Designing a minibinder for peptidyl-prolyl cis-trans isomerase-like 1

The target is peptidyl-prolyl cis-trans isomerase-like 1.

Target sequence: MAAIPPDTWQPPNVYLETSMGVIVLELYWKHAPKTCKNFAELARRGYYNGTKFHRIIKDFMIQGGDPTGTGRGGASIYGKQFEDELHPDLKFTGAGILAMANAGPDTNGSQFFVTLAPTQWLDGKHTIFGRVCQGIGMVNRVGMVETNSQDRPVDDVKILKAYPSG

Starting binder sequence: MRKTFEELQEEATAYLRAHGRTISLAVVRRFVREHRDDFRAEATAEDYLSFASAVTRGLDLDPAERRRILGDLYEALREVREQ

Co-folded model of the target and the binder:
């Protein structure tokens, strides 16, 4: 198994260089340290490089982080899945919220989404671990791409390179 | 015989369309609970999002109304799974 980084390693940001432009994410280390470590380390390893936003639901969110591109793949640095880090102070109040996709409680792997609007019905069901701090206009443009009947972009929107700050 | 998600999507779209502008949480819950055995047999939480997205796309709603009904569907589907 690959080494897990020390708790002192807490890069504040992750950069997503996408085929449509750059998105910069701020990570909420204090609220979701295990989730932030997973995301930042996967980015550092190049795990997200070449992946795509495989599900885009207009006026709701953009979702990616699956190396298979199917919506069924991805694993965390801790193993296949890990527990939620839910906080009462963090709610889905607007666009640009970074959260983990899941298949029910405590099933976080590598897949994540960024909201395009308030989605309060997700409160308490998905770990919120950051926000878009630069590139919200790019996120919105990605959210407007043409998709098929399964919410897949007709033309791929790829994460060309993802990496943590510092 | 259990209905497929495609069959349920068609039925849900038709059912909700028949309610016009009166699609409330209660209306959504009624449909989902009437088909709970089909939904409990088929799906993970991600499949419920795909279902809710497909149904609400078929209803030709404005964006805020679509988000509300999508959320109602997702909540009702998760309730059925968790019972």
């Amino acid at each position: 198994m690959a080494a897990i980084p020390p708790d002192t390693w807490q890069p504040p940001n992750v950069y997503l260089e996408t085929s449509m432009g750059v998105i910069v994410l701020e990570l909420y280390w204090k609220h979701a340290p295990k989730t932030c470590k997973n995301f930042a380390e996967l980015a550092r390893r190049g795990y997200y490089n070449g992946t795509k936003f495989h599900r885009i639901i207009k006026d709701f969110m953009i979702q990616g982080g699956d190396p298979t591109g199917t919506g069924r793949g991805g694993a965390s640095i801790y193993g296949k899945q890990f527990e939620d880090e839910l906080h009462p102070d963090l709610k889905f109040t607007g666009a640009g919220i970074l959260a983990m996709a899941n298949a029910g409680p405590d099933t976080n792997g590598s897949q994540f989404f960024v909201t395009l609007a308030p989605t309060q019905w997700l409160d308490g069901k998905h770990t919120i671990f950051g926000r878009v701090c630069q590139g919200i206009g790019m996120v919105n443009r990605v959210g407007m791409v043409e998709t098929n009947s399964q919410d897949r972009p007709v033309d791929d929107v790829k994460i060309l390179k993802a990496y943590p700050s510092g | 015989m259990r209905k497929t998600f495609e069959e349920l999507q068609e039925e849900a779209t038709a059912y909700l369309r028949a309610h016009g502008r009166t699609i409330s949480l209660a209306v959504v819950r009624r449909f989902v609970r009437e088909h709970r055995d089909d939904f409990r047999a088929e799906a993970t939480a991600e499949d419920y999002l795909s279902f809710a997205s497909a149904v609400t796309r078929g209803l030709d709603l404005d964006p805020a109304e679509r988000r509300r009904i999508l959320g109602d569907l997702y909540e009702a589907l998760r309730e059925v799974r968790e019972q």

All structures and outcomes here are computed predictions rather than measurements, and real binding may differ.

1. Q: The first variant makes the substitution E46D in the binder's third helix, where Glu46 forms a salt bridge and a backbone hydrogen bond with target Arg55. Would one anticipate weaker predicted binding than with the starting design? A: No; better binding is predicted, and this variant becomes the working design. Asp46 keeps the salt bridge without the backbone bond, and binder Thr44 now rests against target Ala103. The shorter acid may let this end of the helix sit closer to the target.

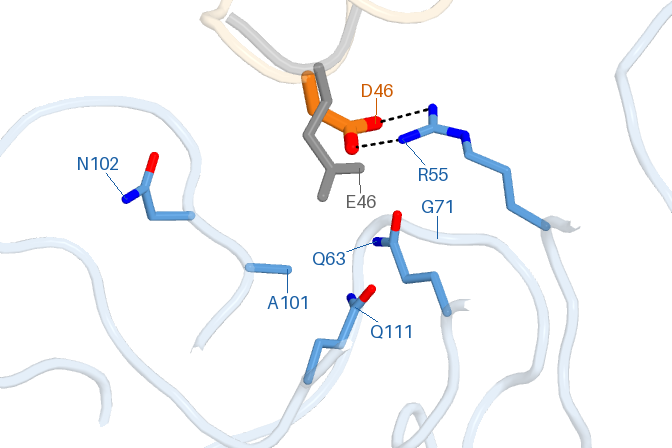
E46D near target Arg55, Gln63 and Asn102, with the old side chain in gray, the new one in orange and target residues in blue. Here and below, any dashes link polar atoms that lie close in one sampled model; the text goes by what most predictions agree on, which may be fewer bonds.

2. Q: Binder Ala45, in helix 3, lies against target Ala103. Does the A45K variant retain less predicted affinity than the working design? A: Yes, it is predicted to retain less, so alanine stays. Lys45 finds no stable partner, and binder Thr44 and Glu82 leave target Ala103 and Pro105, although binder Glu75 gains a salt bridge to target Lys125. A flexible, charged side chain probably suits this uncharged stretch of loop poorly.

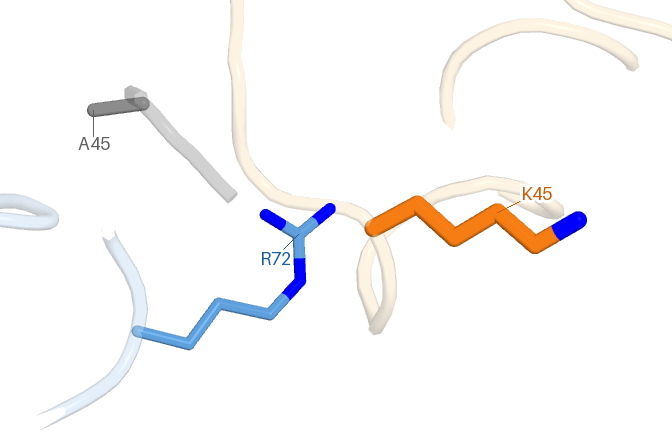
A45K near target Arg72, with the old binder superimposed on the new pose.

3. Q: Binder Arg57, in helix 3, forms a salt bridge with target Asp151. True or false: R57K strengthens predicted binding. A: False; predicted binding gets weaker, and the substitution is dropped. Lys57 keeps the salt bridge and adds a hydrogen bond to the backbone of target Asn148, so the contacts do not explain the decline. Arginine's broad guanidinium group may hold the carboxylate better.

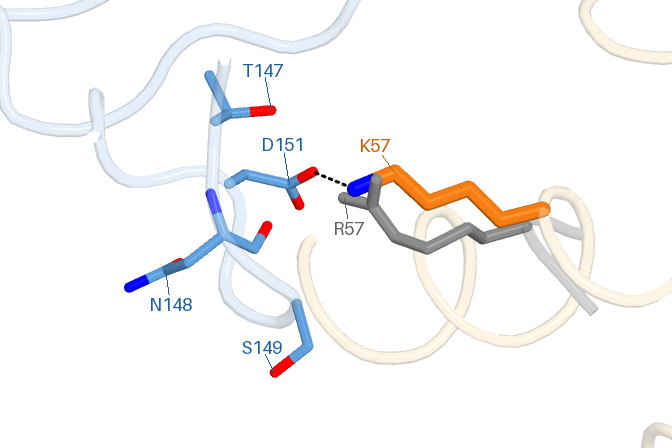
R57K beside target Thr147, Asn148, Ser149 and Asp151.

4. Q: Binder Ala45 touches target Ala103, and Glu82, in binder helix 4, touches target Pro105. Might you tell me whether A45G with E82A is expected to make a weaker binder? A: Yes, a weaker one in the prediction, so neither is kept. Both positions lose their contacts, as does binder Thr44, while binder Glu75 pairs with target Lys125. Lost packing or glycine's tendency to loosen helices could be responsible, but the two substitutions cannot be separated.

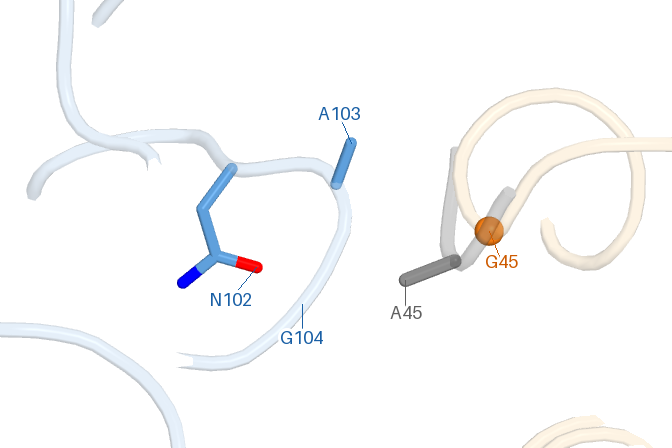
A45G beside target Asn102, Ala103 and Gly104.

5. Q: R57I puts a branched hydrophobic side chain where binder Arg57 pairs with target Asp151. Should I expect it to boost binding? A: No, expect a large decline; arginine stays. Ile57 only grazes Asp151, and binder Arg67 loses its hydrogen bond to the backbone of target Asp59. Together with the milder loss for lysine, this suggests that positive charge matters here and arginine supplies it best.

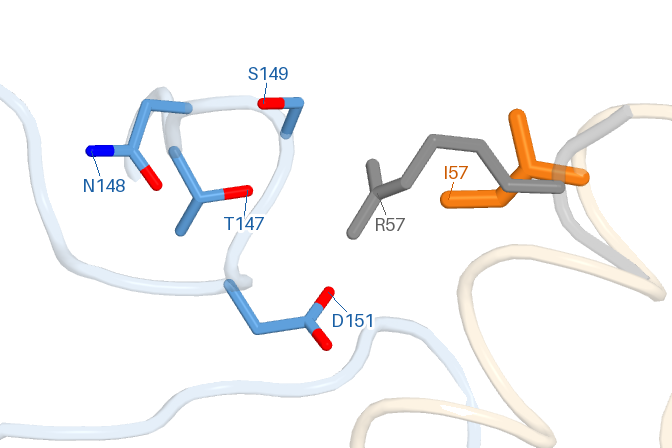
R57I beside target Thr147, Asn148, Ser149 and Asp151.

6. Q: A45Y puts an aromatic ring in place of the binder methyl group that meets target Ala103. Would this variant be expected to bind less well than the working design? A: Yes, weaker binding is predicted, and the variant is set aside. Tyr45 spreads across target Ala103, Gly104 and Pro105, and binder Arg57 bonds to the backbone of target Ser149. However, binder Glu82 leaves Pro105 and binder Arg78 sits near the like charge of target Lys125, which may outweigh those gains.

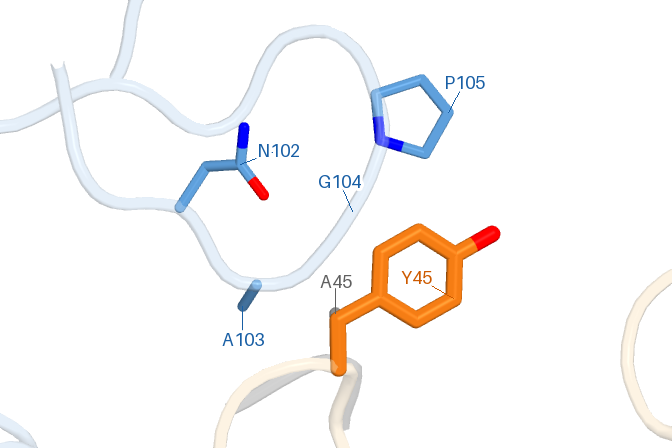
A45Y along the target loop from Asn102 to Pro105.

7. Q: In helix 4, binder Gly71 grazes target Trp121 and binder Arg78 lies against target Lys125. Does a variant with G71F and R78I retain less modelled affinity? A: Yes, it is predicted to retain far less, and both are discarded. The binder cannot be placed reliably, so no new contacts can be assigned. Phenylalanine may crowd Trp121, though the isoleucine could also contribute.

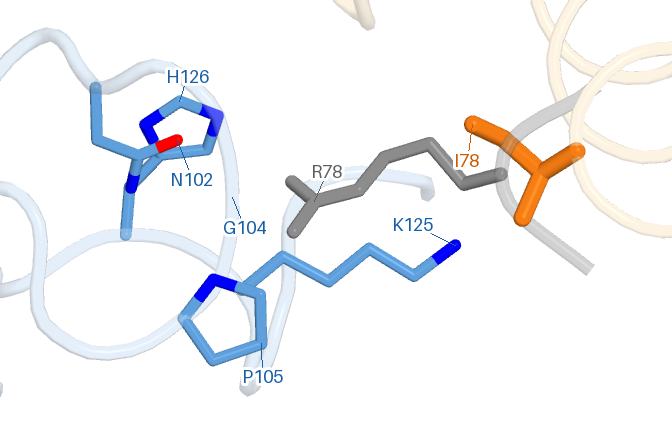
R78I with target Pro105, Lys125 and His126.

8. Q: Binder Arg57 pairs with target Asp151, while binder Arg78 touches target Lys125. True or false: R57K with R78D strengthens predicted binding. A: False; modelled binding gets weaker, and both arginines stay. Lys57 keeps its salt bridge, Asp78 forms one with Lys125, and binder Asp46 and Leu49 gain packing. Yet binder Thr44 leaves target Ala103, and binder Arg67 and Tyr74 lose hydrogen bonds to target Asp59 and His126. R57K is unfavorable alone, and the new charge pair apparently does not rescue it.

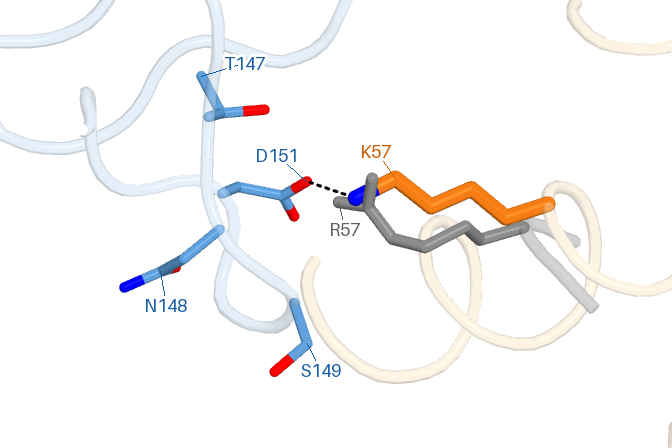
R57K with target Thr147, Asn148, Ser149 and Asp151.

9. Q: Binder Ser53, in helix 3, touches target Ile57 and hydrogen bonds to target Asp151, the partner of binder Arg57. Could you tell me whether S53F with R57Y is expected to make a weaker binder? A: Yes, a far weaker one is predicted, so neither is kept. No dependable binding arrangement emerges. The likely cause is that bulky rings replace both polar partners of Asp151, though each ring's share is unknown.

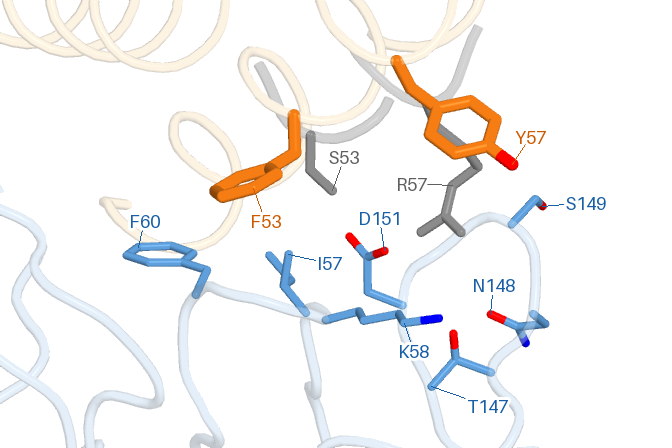
S53F and R57Y among target Ile57, Phe60, Asn148 and Asp151.

10. Q: In helix 3, binder Ala45 touches target Ala103, and binder Leu49 lies against target Arg55 and Phe60. Should I expect A45W with L49I to boost binding? A: Yes, a boost is predicted, and both enter the working design. Trp45 covers target Gly104, Pro105 and Lys125, while Ile49 keeps leucine's partners and adds target Trp121. As with tyrosine at 45, binder Glu82 leaves Pro105 and binder Arg78 nears the charge of Lys125. The wider packing may now outweigh those costs, but neither substitution can be credited alone.

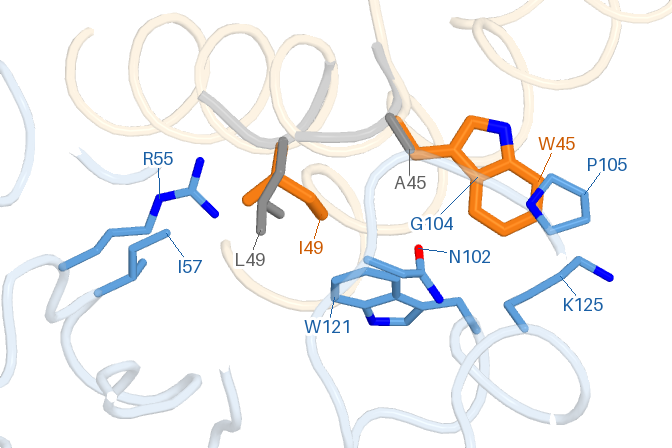
L49I and A45W with target Arg55, Gly104, Pro105, Trp121 and Lys125.

11. Q: Binder Trp45 covers target Gly104, Pro105 and Lys125, and binder Asp46 now holds target Arg55 by a salt bridge and a backbone hydrogen bond. Would a variant with W45Y and D46E be expected to bind less well? A: Yes, weaker binding is predicted, and the working design stands. Tyr45 does not reach Lys125, whereas Glu46 keeps both links and adds a hydrogen bond to target Gln63. Either could be at fault, since each has fared worse in an earlier single comparison.

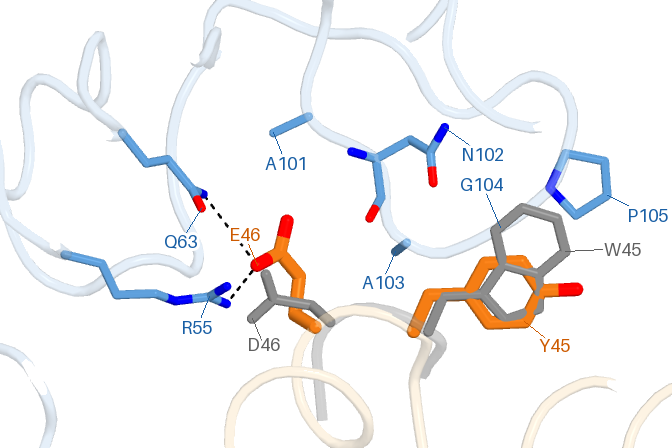
W45Y and D46E with target Arg55, Gln63, Gly104 and Pro105.

12. Q: Binder Ser50, in helix 3, hydrogen bonds to target Arg55, and binder Gly71 skims target Trp121. Does a variant with S50D and G71I retain less computed affinity? A: Yes, far less by prediction, so neither is adopted. The binder's placement is too uncertain to read contacts from. Both variants that enlarge position 71 fare badly, which suggests little room beside Trp121, although neither isolates that change.

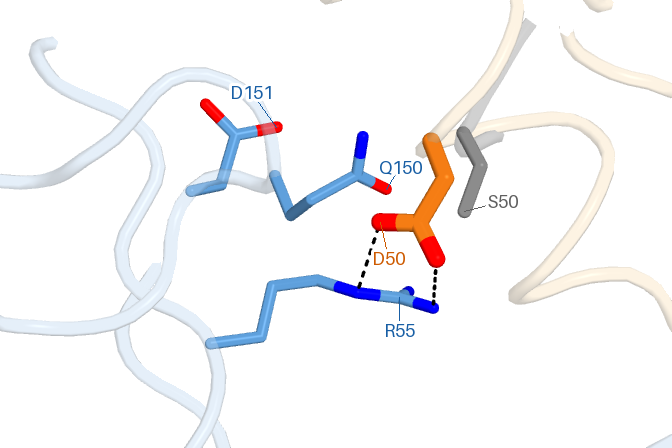
S50D near target Arg55, Gln150 and Asp151.

13. Q: Binder Glu10, in helix 1, has no lasting target contact, and binder Pro63, in helix 4, touches target Asp59. True or false: E10R with P63A strengthens modelled binding. A: False; predicted binding is essentially unchanged, and the pair is not carried forward. Arg10 also lacks a partner, and Ala63 still touches Asp59, so this contact seems not to need proline's ring.

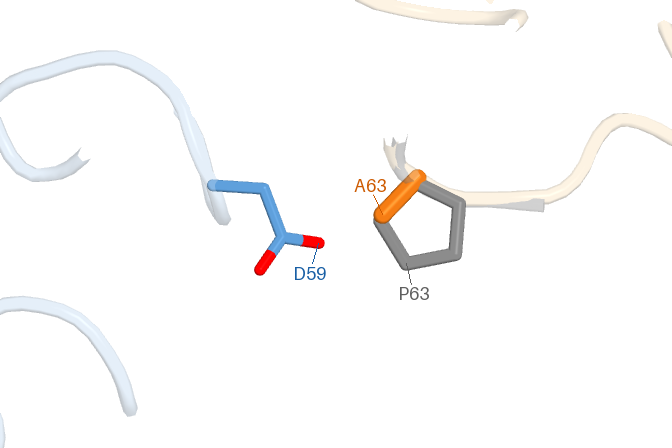
P63A beside target Asp59.

14. Q: Binder Thr44, in the loop before helix 3, rests on target Ala103. I was wondering whether T44V is expected to make a weaker binder. A: Yes, a weaker binder is predicted, so threonine stays. Val44 loses the contact, and binder Trp45 slips off target Lys125, although the charge of binder Arg78 also moves away from that lysine. Valine is similar in size, so threonine's hydroxyl may matter, perhaps by capping the helix.

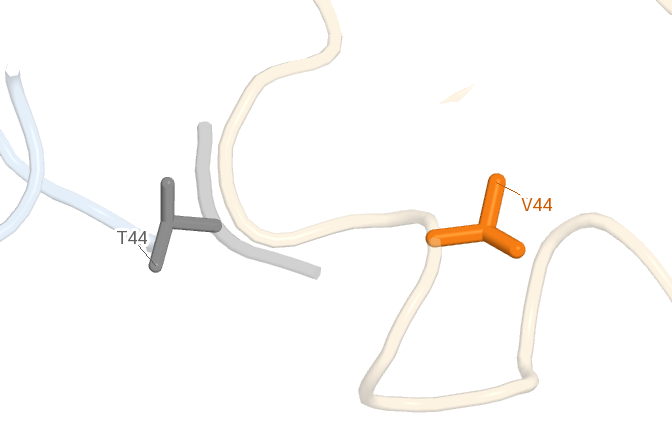
T44V with the old binder superimposed on the new pose and no target residue near enough to draw.

15. Q: Binder Arg67, in helix 4, lies against target Asp59 and Ala117 and hydrogen bonds to the Asp59 backbone. Should I expect R67E to boost binding? A: No, expect a decline; arginine is retained. Glu67 touches target Trp121 instead, and binder Pro63 leaves Asp59, though binder Asp47 gains a salt bridge to target Arg72. Glutamate cannot donate the lost hydrogen bond and is probably repelled by Asp59.

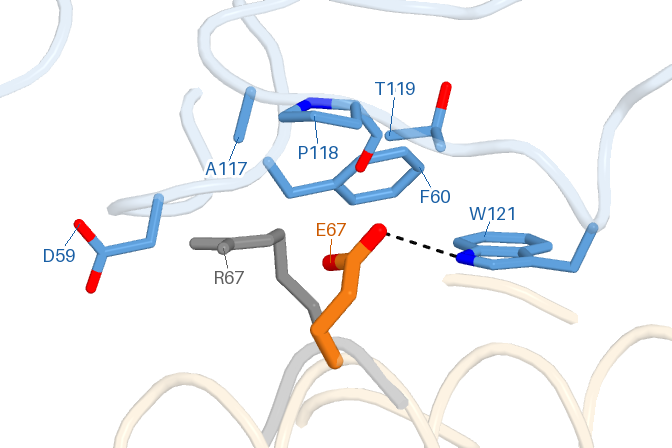
R67E among target Asp59, Ala117 and Trp121.

16. Q: Binder Arg57 touches target Ser149 and pairs with target Asp151, while binder Arg67 engages target Asp59 and Ala117. Would one anticipate weaker predicted binding from R57K with R67Y? A: Yes, much weaker binding is predicted, and both are dropped. Lys57 keeps only the salt bridge. Tyr67 turns to target Trp121 and the Pro118 backbone, and binder Pro63 leaves Asp59. Despite new hydrogen bonds from binder Asp46 and Arg81, releasing Asp59 probably compounds the cost of R57K.

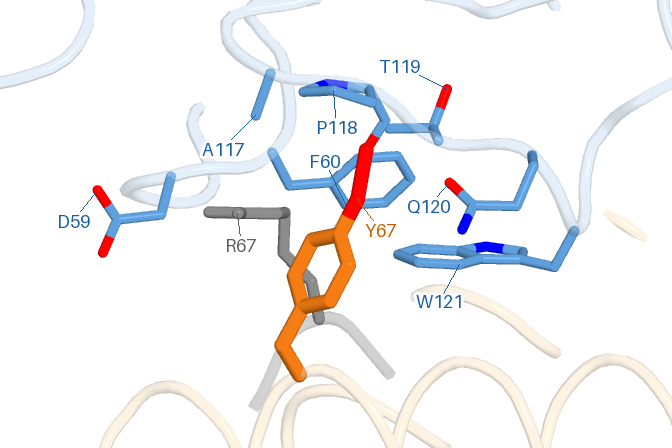
R67Y among target Asp59, Ala117, Pro118 and Trp121.

17. Q: Binder Ala41 sits in a loop without a regular target partner, and binder Arg78 presses against the similarly charged target Lys125. Does a variant with A41G and R78L retain less modelled affinity? A: No, it is predicted to hold more, and both join the working design. Leu78 still lies against Lys125, Gly41 remains unengaged, and binder Arg57 gains a hydrogen bond to the backbone of target Asn148. Relief of charge repulsion is a plausible reason, though glycine may also help by relaxing the loop.

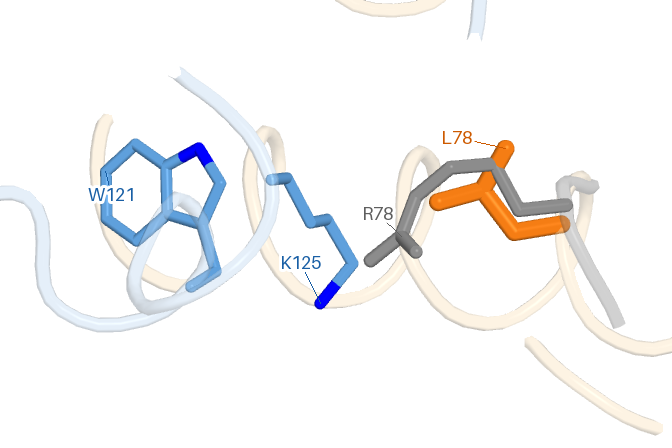
R78L beside target Trp121 and Lys125.

18. Q: Binder Trp45 now spans target Ala103, Gly104, Pro105 and Lys125, and binder Glu75, in helix 4, touches target Trp121. True or false: W45H with E75D strengthens predicted binding. A: False; computed binding gets much weaker, and neither is kept. His45 reaches only Ala103 and Gly104, and Asp75 trades Trp121 for a salt bridge with Lys125. Binder Tyr74 leaves target Leu122, and binder Arg57 shifts its backbone bond to target Ser149. The lost packing probably outweighs the new charge pair, though either substitution could dominate.

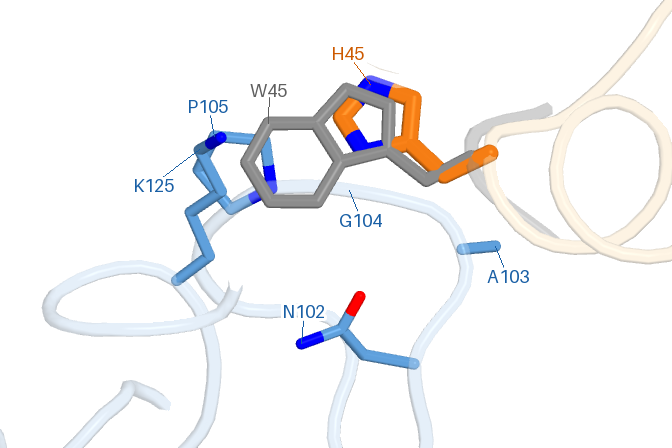
W45H beside target Ala103, Gly104, Pro105 and Lys125.

The best design overall is variant 17, which carries A41G, A45W, E46D, L49I and R78L. It is predicted to bind far better than the start, with a confidently modelled interface.

Final binder sequence: MRKTFEELQEEATAYLRAHGRTISLAVVRRFVREHRDDFRGEATWDDYISFASAVTRGLDLDPAERRRILGDLYEALLEVREQ

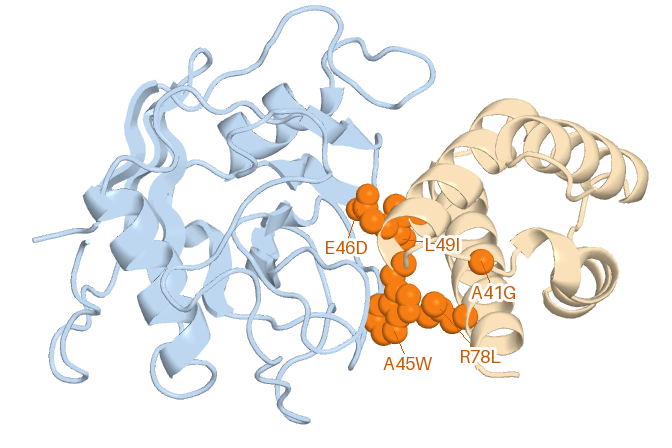
The whole final complex, with the target in pale blue, the binder in pale orange and side chains that differ from the start as orange spheres.

The predictions favor a binder that engages this target through helices 3 and 4. Its polar anchors are a short acid at 46 and serine at 50 for target Arg55, serine at 53 and arginine at 57 for target Asp151, and arginine at 67 for target Asp59. For packing, they favor threonine at 44 and tryptophan at 45 along the target loop from Ala103 to Pro105, isoleucine at 49 against target Phe60, and leucine at 78 against target Lys125, though the last three are supported only in paired substitutions. Binder Leu70 and Tyr74, never varied, cover the hydrophobic patch around target Trp121.

The predictions disfavor replacing either anchoring arginine, removing the hydroxyl at 44, and probably adding bulk at 53 or 71. They also caution against gaining a salt bridge at the expense of established packing and hydrogen bonds.